# Nanobody swaps against a Campylobacterales WG repeat-containing protein

Target, the WG repeat-containing protein: MARVELNRRWGFIDRSGKFVIEPKFDDAWNFNEGLAGVKLNGKYGFIDKNGEFVIKPNFDDAWYFREGLASVGLNGKIGLIDKSGKFVIKPKFDDAWNFNEGLAGVKLNGKYGFIDKSGKIVIEPIFDDIDY

Starting nanobody, numbered sequentially like the target: QVQLVESGGGLVQAGGSLTLSCVASGRTSDTYAIGWFRQAPGKEREFVAAISWRLSSTNYADSVKGRFTISRDDAKNTVYLQMNSLKPEETAVYYCAASELMGIRRRPRYYDYWGQGTQVTVSS

The two are predicted to dock like this:
Amino acid sequence: MARVELNRRWGFIDRSGKFVIEPKFDDAWNFNEGLAGVKLNGKYGFIDKNGEFVIKPNFDDAWYFREGLASVGLNGKIGLIDKSGKFVIKPKFDDAWNFNEGLAGVKLNGKYGFIDKSGKIVIEPIFDDIDY
Amino acid sequence: QVQLVESGGGLVQAGGSLTLSCVASGRTSDTYAIGWFRQAPGKEREFVAAISWRLSSTNYADSVKGRFTISRDDAKNTVYLQMNSLKPEETAVYYCAASELMGIRRRPRYYDYWGQGTQVTVSS
């Protein structure tokens, strides 16, 4: 499936160009790991390939699932959720990177560190910058 | 794909101020961050400042902290760079750029889309 915009609404088409999910979202990410982040009425949630919400719209921002986790934004902070929408990390980071080889860079209170996929801080946020 | 257009460059006296604008159009929803870079003659592009497209996170090069402020106007899809107390060595072409990678990045290679640049000249 490919995401497409029609009349400023996002939906999803198959390879023949037929809508599988009719245009209705304010914004959309591509499907990854069976879920797509979508914006409806100003909030992000996640839908399955049938267009049904698995995770109801609740977040200010959302990114795609990688290795069973997705970053979400709430009140200017980033947290991590699993595919059921349960927080692995409640929103607290100022910025976050994608996981690479089991680690992700994070920014907390203006300082940089690293977390693992369980949300455990591996390298405390003490550095002034990272080149990641 | 996102398109970026810079404006606001020009000639300014040392110690003066200038505001650059970067208007984003096209597919902006994939953008994670907008950054400003500059390139003086004979030098590589260097990071100036960046702002997350949808979050409150910013990042500044040490050389501009306290003098430059990056901000955005979501209604206009525009990112601003307010440059105060400008120095002659800050004469350069200034570029805005967009990255789709999570985390604000400081290296040009992480930015996929670039504007045409706007000249800033700071006279002594």
């Amino acid at each position: 499936m490919a995401r497409v915009e029609l009349n400023r609404r996002w939906g999803f088409i198959d390879r023949s160009g037929k809508f599988v999910i009719e245009p209705k979202f304010d914004d959309a990410w591509n499907f990854n790991e069976g879920l797509a982040g979508v914006k409806l009425n100003g909030k992000y949630g996640f839908i399955d390939k049938n267009g049904e919400f698995v995770i109801k719209p609740n977040f200010d921002d959302a990114w795609y699932f990688r290795e069973g986790l997705a970053s979400v934004g709430l009140n200017g902070k980033i947290g991590l959720i699993d595919k059921s929408g349960k927080f692995v990390i409640k929103p607290k980071f100022d910025d976050a990177w994608n996981f690479n080889e089991g680690l992700a860079g994070v920014k907390l209170n203006g300082k940089y560190g690293f977390i693992d996929k369980s949300g455990k801080i591996v390298i405390e946020p003490i550095f002034d910058d990272i080149d990641y | 794909q996102v398109q970026l257009v810079e404006s606001g460059g020009g000639l300014v006296q040392a110690g003066g101020s200038l505001t650059l604008s970067c208007v984003a159009s096209g597919r902006t929803s994939d953008t994670y961050a907008i950054g400003w870079f500059r390139q003086a003659p004979g030098k590589e592009r260097e990071f100036v400042a960046a702002i997350s497209w949808r979050l409150s996170s910013t990042n500044y090069a040490d050389s501009v902290k306290g003098r430059f402020t990056i901000s955005r106007d979501d209604a206009k899809n525009t990112v601003y760079l307010q440059m105060n107390s400008l120095k002659p060595e800050e004469t350069a072409v200034y570029y805005c750029a967009a990255s789709e990678l999570m985390g604000i990045r400081r290296r040009p290679r992480y930015y996929d889309y670039w504007g045409q640049g706007t000249q800033v000249t700071v006279s002594s």

All structures and outcomes here were computed rather than measured, with binding changes reflecting how a structure prediction model scored each variant's interface.

## CDR3 and CDR2 along the target's strands

Round 1 tried G103→S + R106→G in CDR3, a pair expected to reduce affinity. G103 had formed a backbone-to-backbone hydrogen bond with target A96, and R106 a salt bridge with target D129. The model could not place the variant confidently, and either swap could have been responsible.

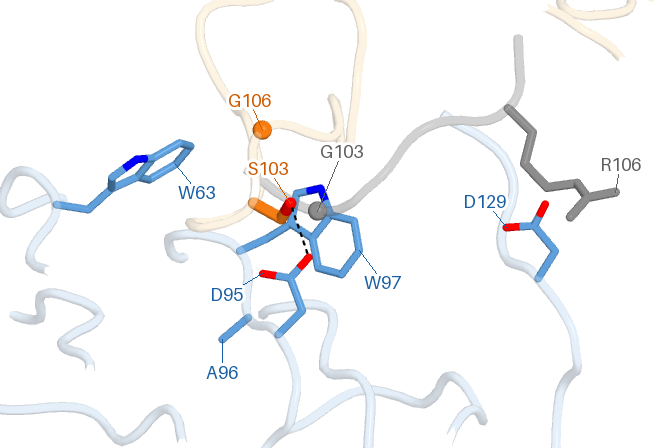
G103→S + R106→G near target D95, A96, W97 and D129, with old side chains gray, new ones orange and target residues blue. In every panel, a dashed line is a polar contact in that particular model; the discussion ignores those that don't recur across predictions.

In round 2, G103→R alone was inferior to the starting design by the score, again with no reliable pose. Since variants with both a small and a large side chain had fallen behind, the close backbone approach to target A96 probably suited glycine best.

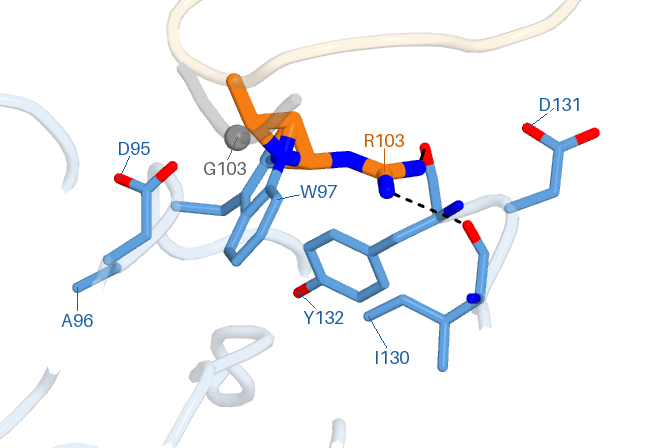
G103→R with target D95, A96, W97 and I130 to Y132.

Round 3 combined L55→F + R106→N and was more likely to bind, by the model, so it became the current lead. In CDR2, L55 had rested against target W63 and I78. The phenylalanine kept both and also reached D61, A62, S71, V72 and G73, suggesting that a broad ring filled this patch better. N106 replaced the salt bridge to target D129 with a hydrogen bond. Elsewhere, binder R54 gained contacts with target W29 and Y44, while binder R27 lost its salt bridge to target D27. Neither swap could take sole credit.

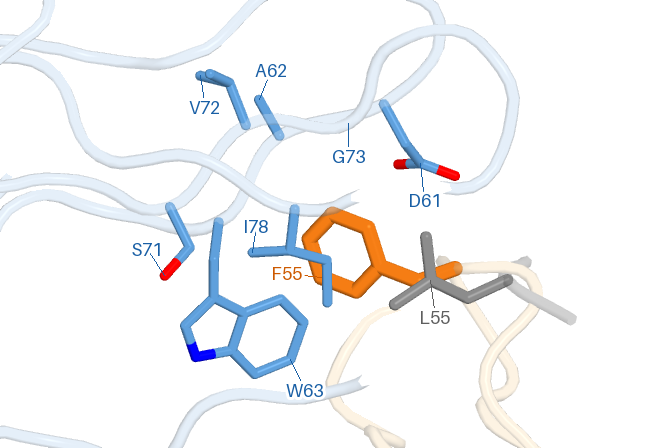
L55→F with target D61 to W63, S71 to G73 and I78.

M102→Q + N106→K, in round 4, was about level with the current lead by the score and was not kept. Glutamine preserved most of the methionine's packing and added hydrogen bonds to target S71 and the A96 backbone. Lysine lay against target D129 without the asparagine's hydrogen bond. The effects may have cancelled, or both may have been small.

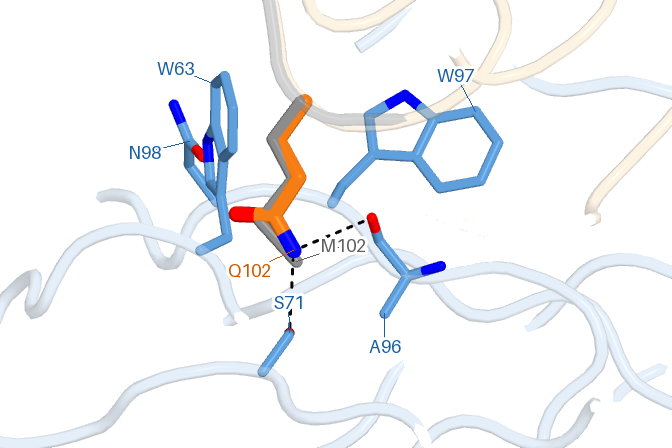
M102→Q with target W63, S71, A96, W97 and N98.

## The loops around target W63 and R3

Round 5 made Y32→F + F55→L, which was expected to reduce affinity. Y32, in CDR1, had packed against target W63 and hydrogen bonded to target D95, a bond phenylalanine cannot make without the hydroxyl. Leucine also removed the ring at binder position 55. Both losses were plausible causes, but the pose was too uncertain to inspect.

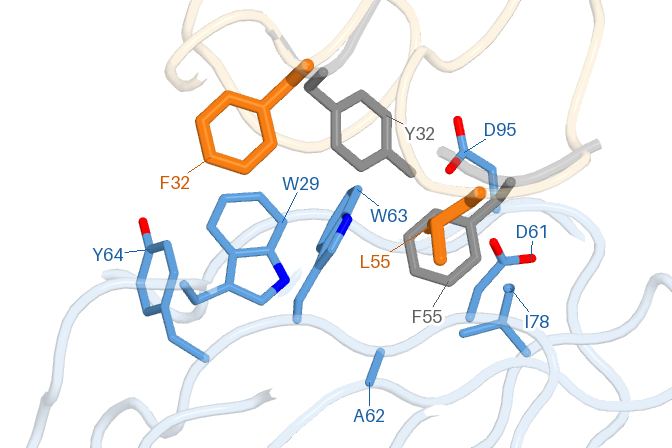
Y32→F + F55→L with target W29, D61 to Y64, I78 and D95.

With R27→W, round 6 gave a nanobody less likely to bind, by the model. Binder R27 had sat close to target R3, so removing one of two neighboring positive charges might have helped. Instead, no dependable pose emerged, and the old contacts did not explain why.

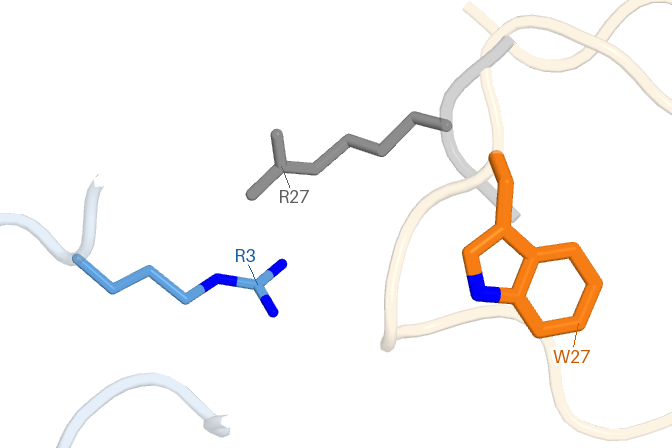
R27→W beside target R3.

Round 7's M102→L was expected to enhance affinity and joined the current lead. Leucine touched the same target residues as methionine (W63, S71, A96, W97 and N98) and added a hydrogen bond from its backbone to N98. A branched, less flexible hydrophobic side chain may have settled more neatly against the two tryptophans.

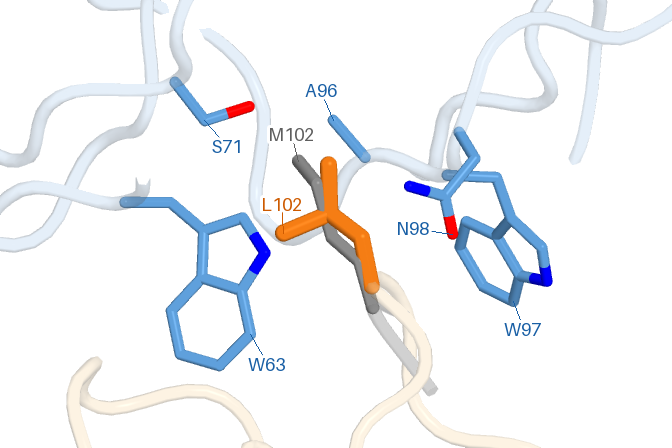
M102→L with target W63, S71, A96, W97 and N98.

## CDR1, CDR2 and the edges of the site

In round 8, T31→R + T58→L was far inferior by the score. T31 had only grazed target W63, while T58 had hydrogen bonded through its backbone to target K107. Leucine could in principle keep that bond, so crowding or a shifted loop was conceivable, but without a trustworthy pose the cause stayed open.

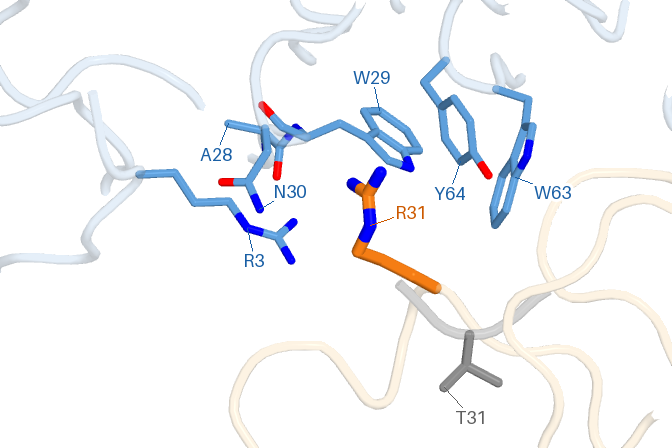
T31→R, laid onto the earlier design's pose, with target R3, A28 to N30, W63 and Y64.

S56→R + S57→T followed in round 9 and was expected to reduce affinity sharply. S56 had brushed target G76, and the arginine found no lasting partner. S57 had packed against target D95 and hydrogen bonded to the D94 backbone, whereas threonine only packed against D94. The extra bulk may have nudged this CDR2 turn out of position.

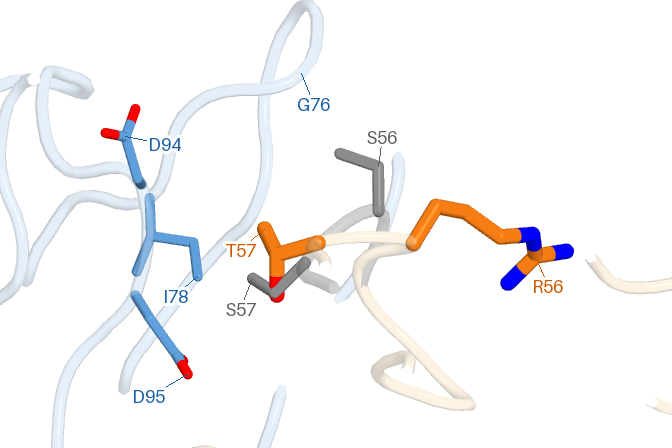
S56→R + S57→T with target G76, I78, D94 and D95.

## CDR3 from target D95 to the acidic tail

Round 10 tested R109→K + Y110→F, and the variant was much less likely to bind, by the model. R109 had formed a salt bridge with target D131, and Y110 a hydrogen bond to it. Lysine hardly reached D131, phenylalanine merely leaned on it, and binder R107 lost its salt bridge to target D129. These conservative-looking swaps suggested that the acidic tail needed particular hydrogen-bond donors as well as positive charge.

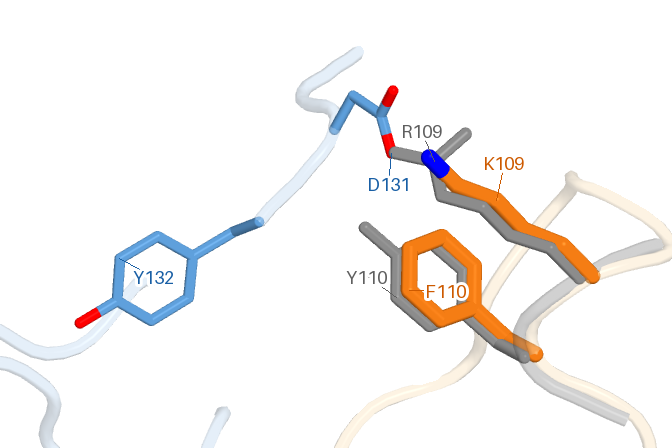
R109→K + Y110→F with target D131 and Y132.

For round 11, Y32→F + I104→L was expected to reduce affinity greatly. Both old residues had hydrogen bonded to target D95, Y32 through its side chain and I104 through its backbone. The variant could not be positioned with confidence. As in round 5, suspicion fell on the missing hydroxyl, although losing isoleucine's beta-branching could also have altered the loop.

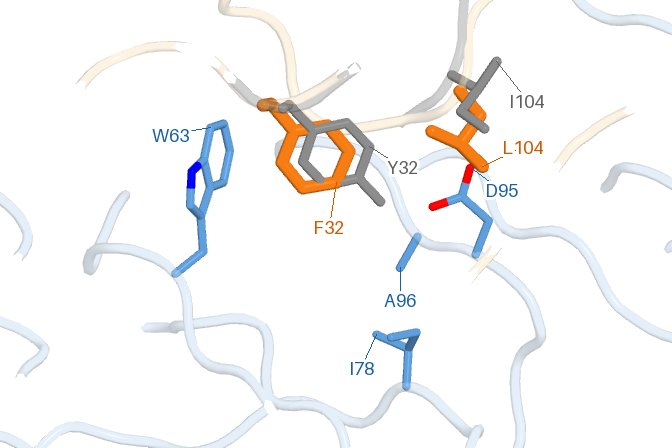
Y32→F + I104→L with target W63, I78, D95 and A96.

R105→S, alone in round 12, was far inferior by the score and yielded no convincing pose. The arginine had lain against target W97 and hydrogen bonded to the backbone of target Y132. Arginine's long chain and flat, charged tip suit a tryptophan face, and serine was probably too short for either contact.

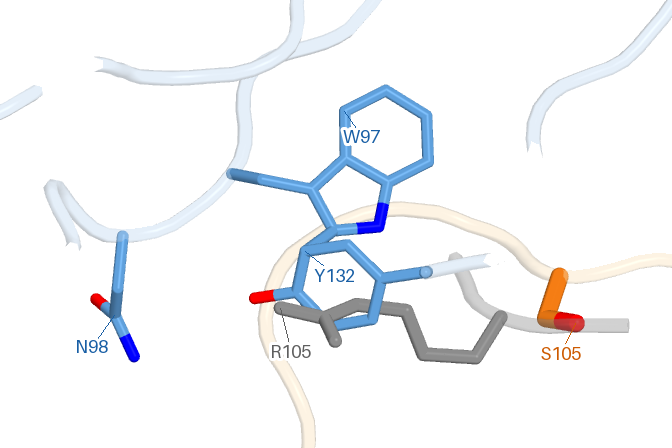
R105→S with target W97, N98 and Y132.

## CDR1 at target W29, with neighboring loops

Round 13 introduced S29→H + S57→A, which was expected to enhance affinity and became the current lead. Binder S29 had hydrogen bonded to target R3. Histidine instead bonded to target D27 and packed against target W29, offering a polar group and a ring together. A57 stayed against target D95 but gave up the bond to the D94 backbone, so that bond was apparently dispensable. Binder R27 no longer sat close to target R3, though binder D30 also lost its salt bridge there. The two swaps' shares were not separated.

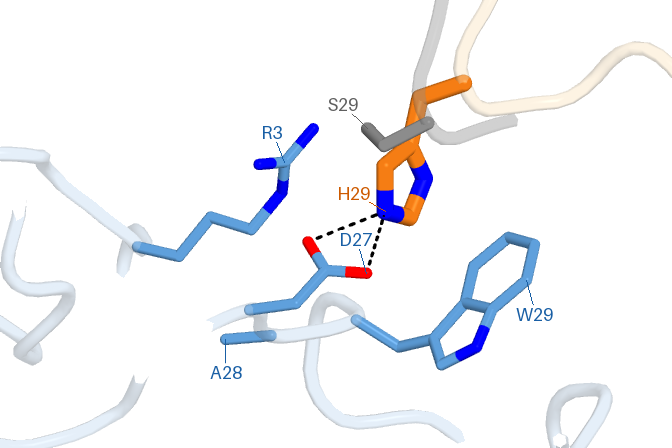
S29→H with target R3, D27, A28 and W29.

The pair in round 14, H29→G + F55→L, was much less likely to bind, by the model. Glycine lost the bond to target D27 and only skimmed target W29, while leucine no longer reached target W63, G73 or I78. Binder R54 lost a salt bridge to target D27, and L102 its bond to target N98. New contacts with target W63, Y64 and R66 apparently did not compensate for removing both rings.

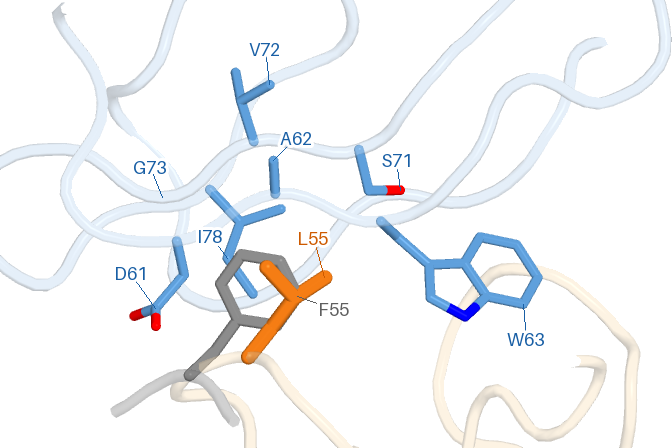
F55→L with target D61 to W63, S71 to G73 and I78.

In round 15, S56→T + I104→V was superior by the score and was carried forward. Locally, little changed: T56 still just brushed target G76, and V104 kept the backbone bond to target D95. Further along CDR3, R107 gained a bond to the backbone of target I130, while Y110 packed against target W97 and bonded to the Y132 backbone. R105 lost its own bond to Y132, and binder N59 one to target K107. A subtle resettling of the loops may have helped.

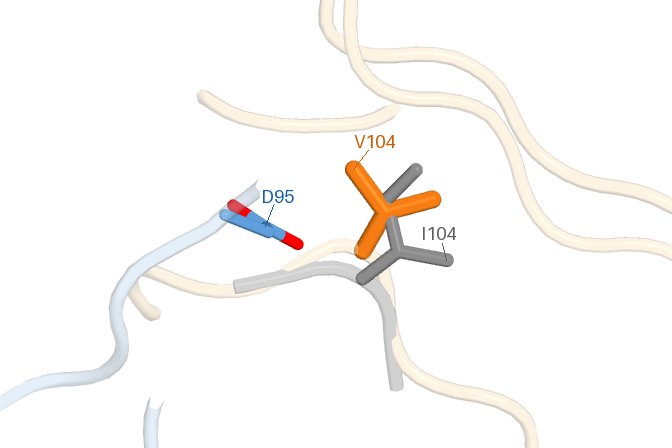
I104→V beside target D95.

D30→E + V104→I, in round 16, was expected to leave affinity about unchanged, so the current lead stayed. The longer E30 packed against target W29, which D30 had only grazed. I104 kept the bond to target D95, and the R105, R107 and Y110 contact changes from round 15 reversed. With both arrangements faring alike, valine could not be credited with the earlier gain.

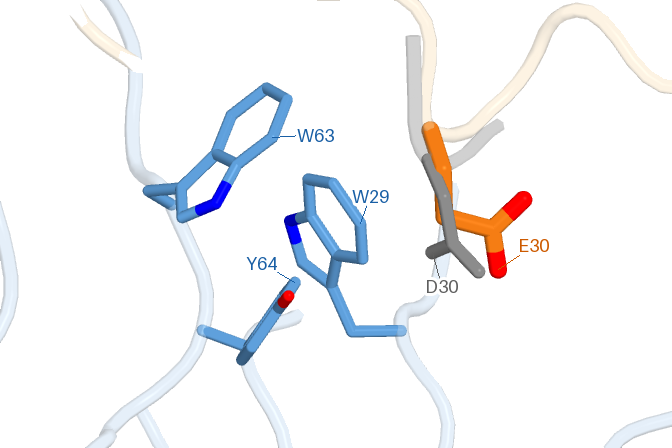
D30→E with target W29, W63 and Y64.

## The whole interface

The best design came from round 15 and carried S29→H + L55→F + S56→T + S57→A + M102→L + I104→V + R106→N. It had a confidently modelled interface and was far superior to the start by the score.

Its sequence: QVQLVESGGGLVQAGGSLTLSCVASGRTHDTYAIGWFRQAPGKEREFVAAISWRFTATNYADSVKGRFTISRDDAKNTVYLQMNSLKPEETAVYYCAASELLGVRNRPRYYDYWGQGTQVTVSS

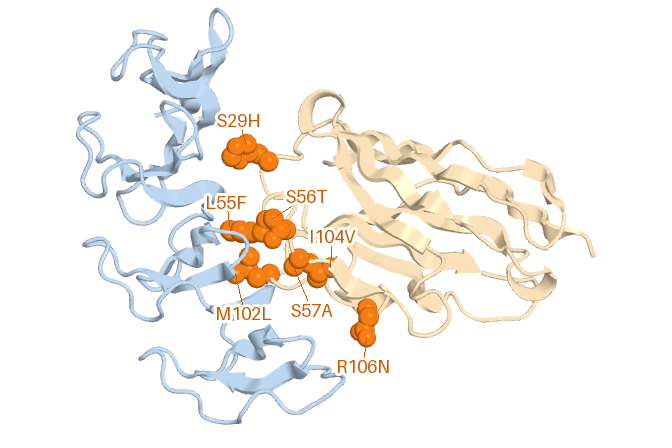
The final complex, with the target pale blue, the nanobody pale orange and side chains that differ from the start as orange spheres.

The predictions favored covering the target's tryptophans with well-fitted side chains. On the binder, that meant histidine at 29 against target W29 and D27, phenylalanine at 55 across the W63 and I78 patch, leucine at 102 against W63 and W97, and arginine at 105 along W97. The evidence was cleanest at 102 and 105, where swaps were made alone.

They also favored hydrogen bonds to the target's acidic residues and backbone: binder Y32 and a beta-branched residue at 104 for target D95, glycine at 103 for target A96, and binder N106, R107, R109 and Y110 for the D129 to Y132 tail. Small residues suited binder positions 56 and 57.

The predictions argued against adding a side chain at 103, shortening R105 or putting tryptophan at 27. On evidence from paired swaps only, they also disfavored removing the rings at 29 and 55, stripping the hydroxyls from Y32 and Y110, trading R109 for lysine, and adding large side chains at 31, 56 or 58.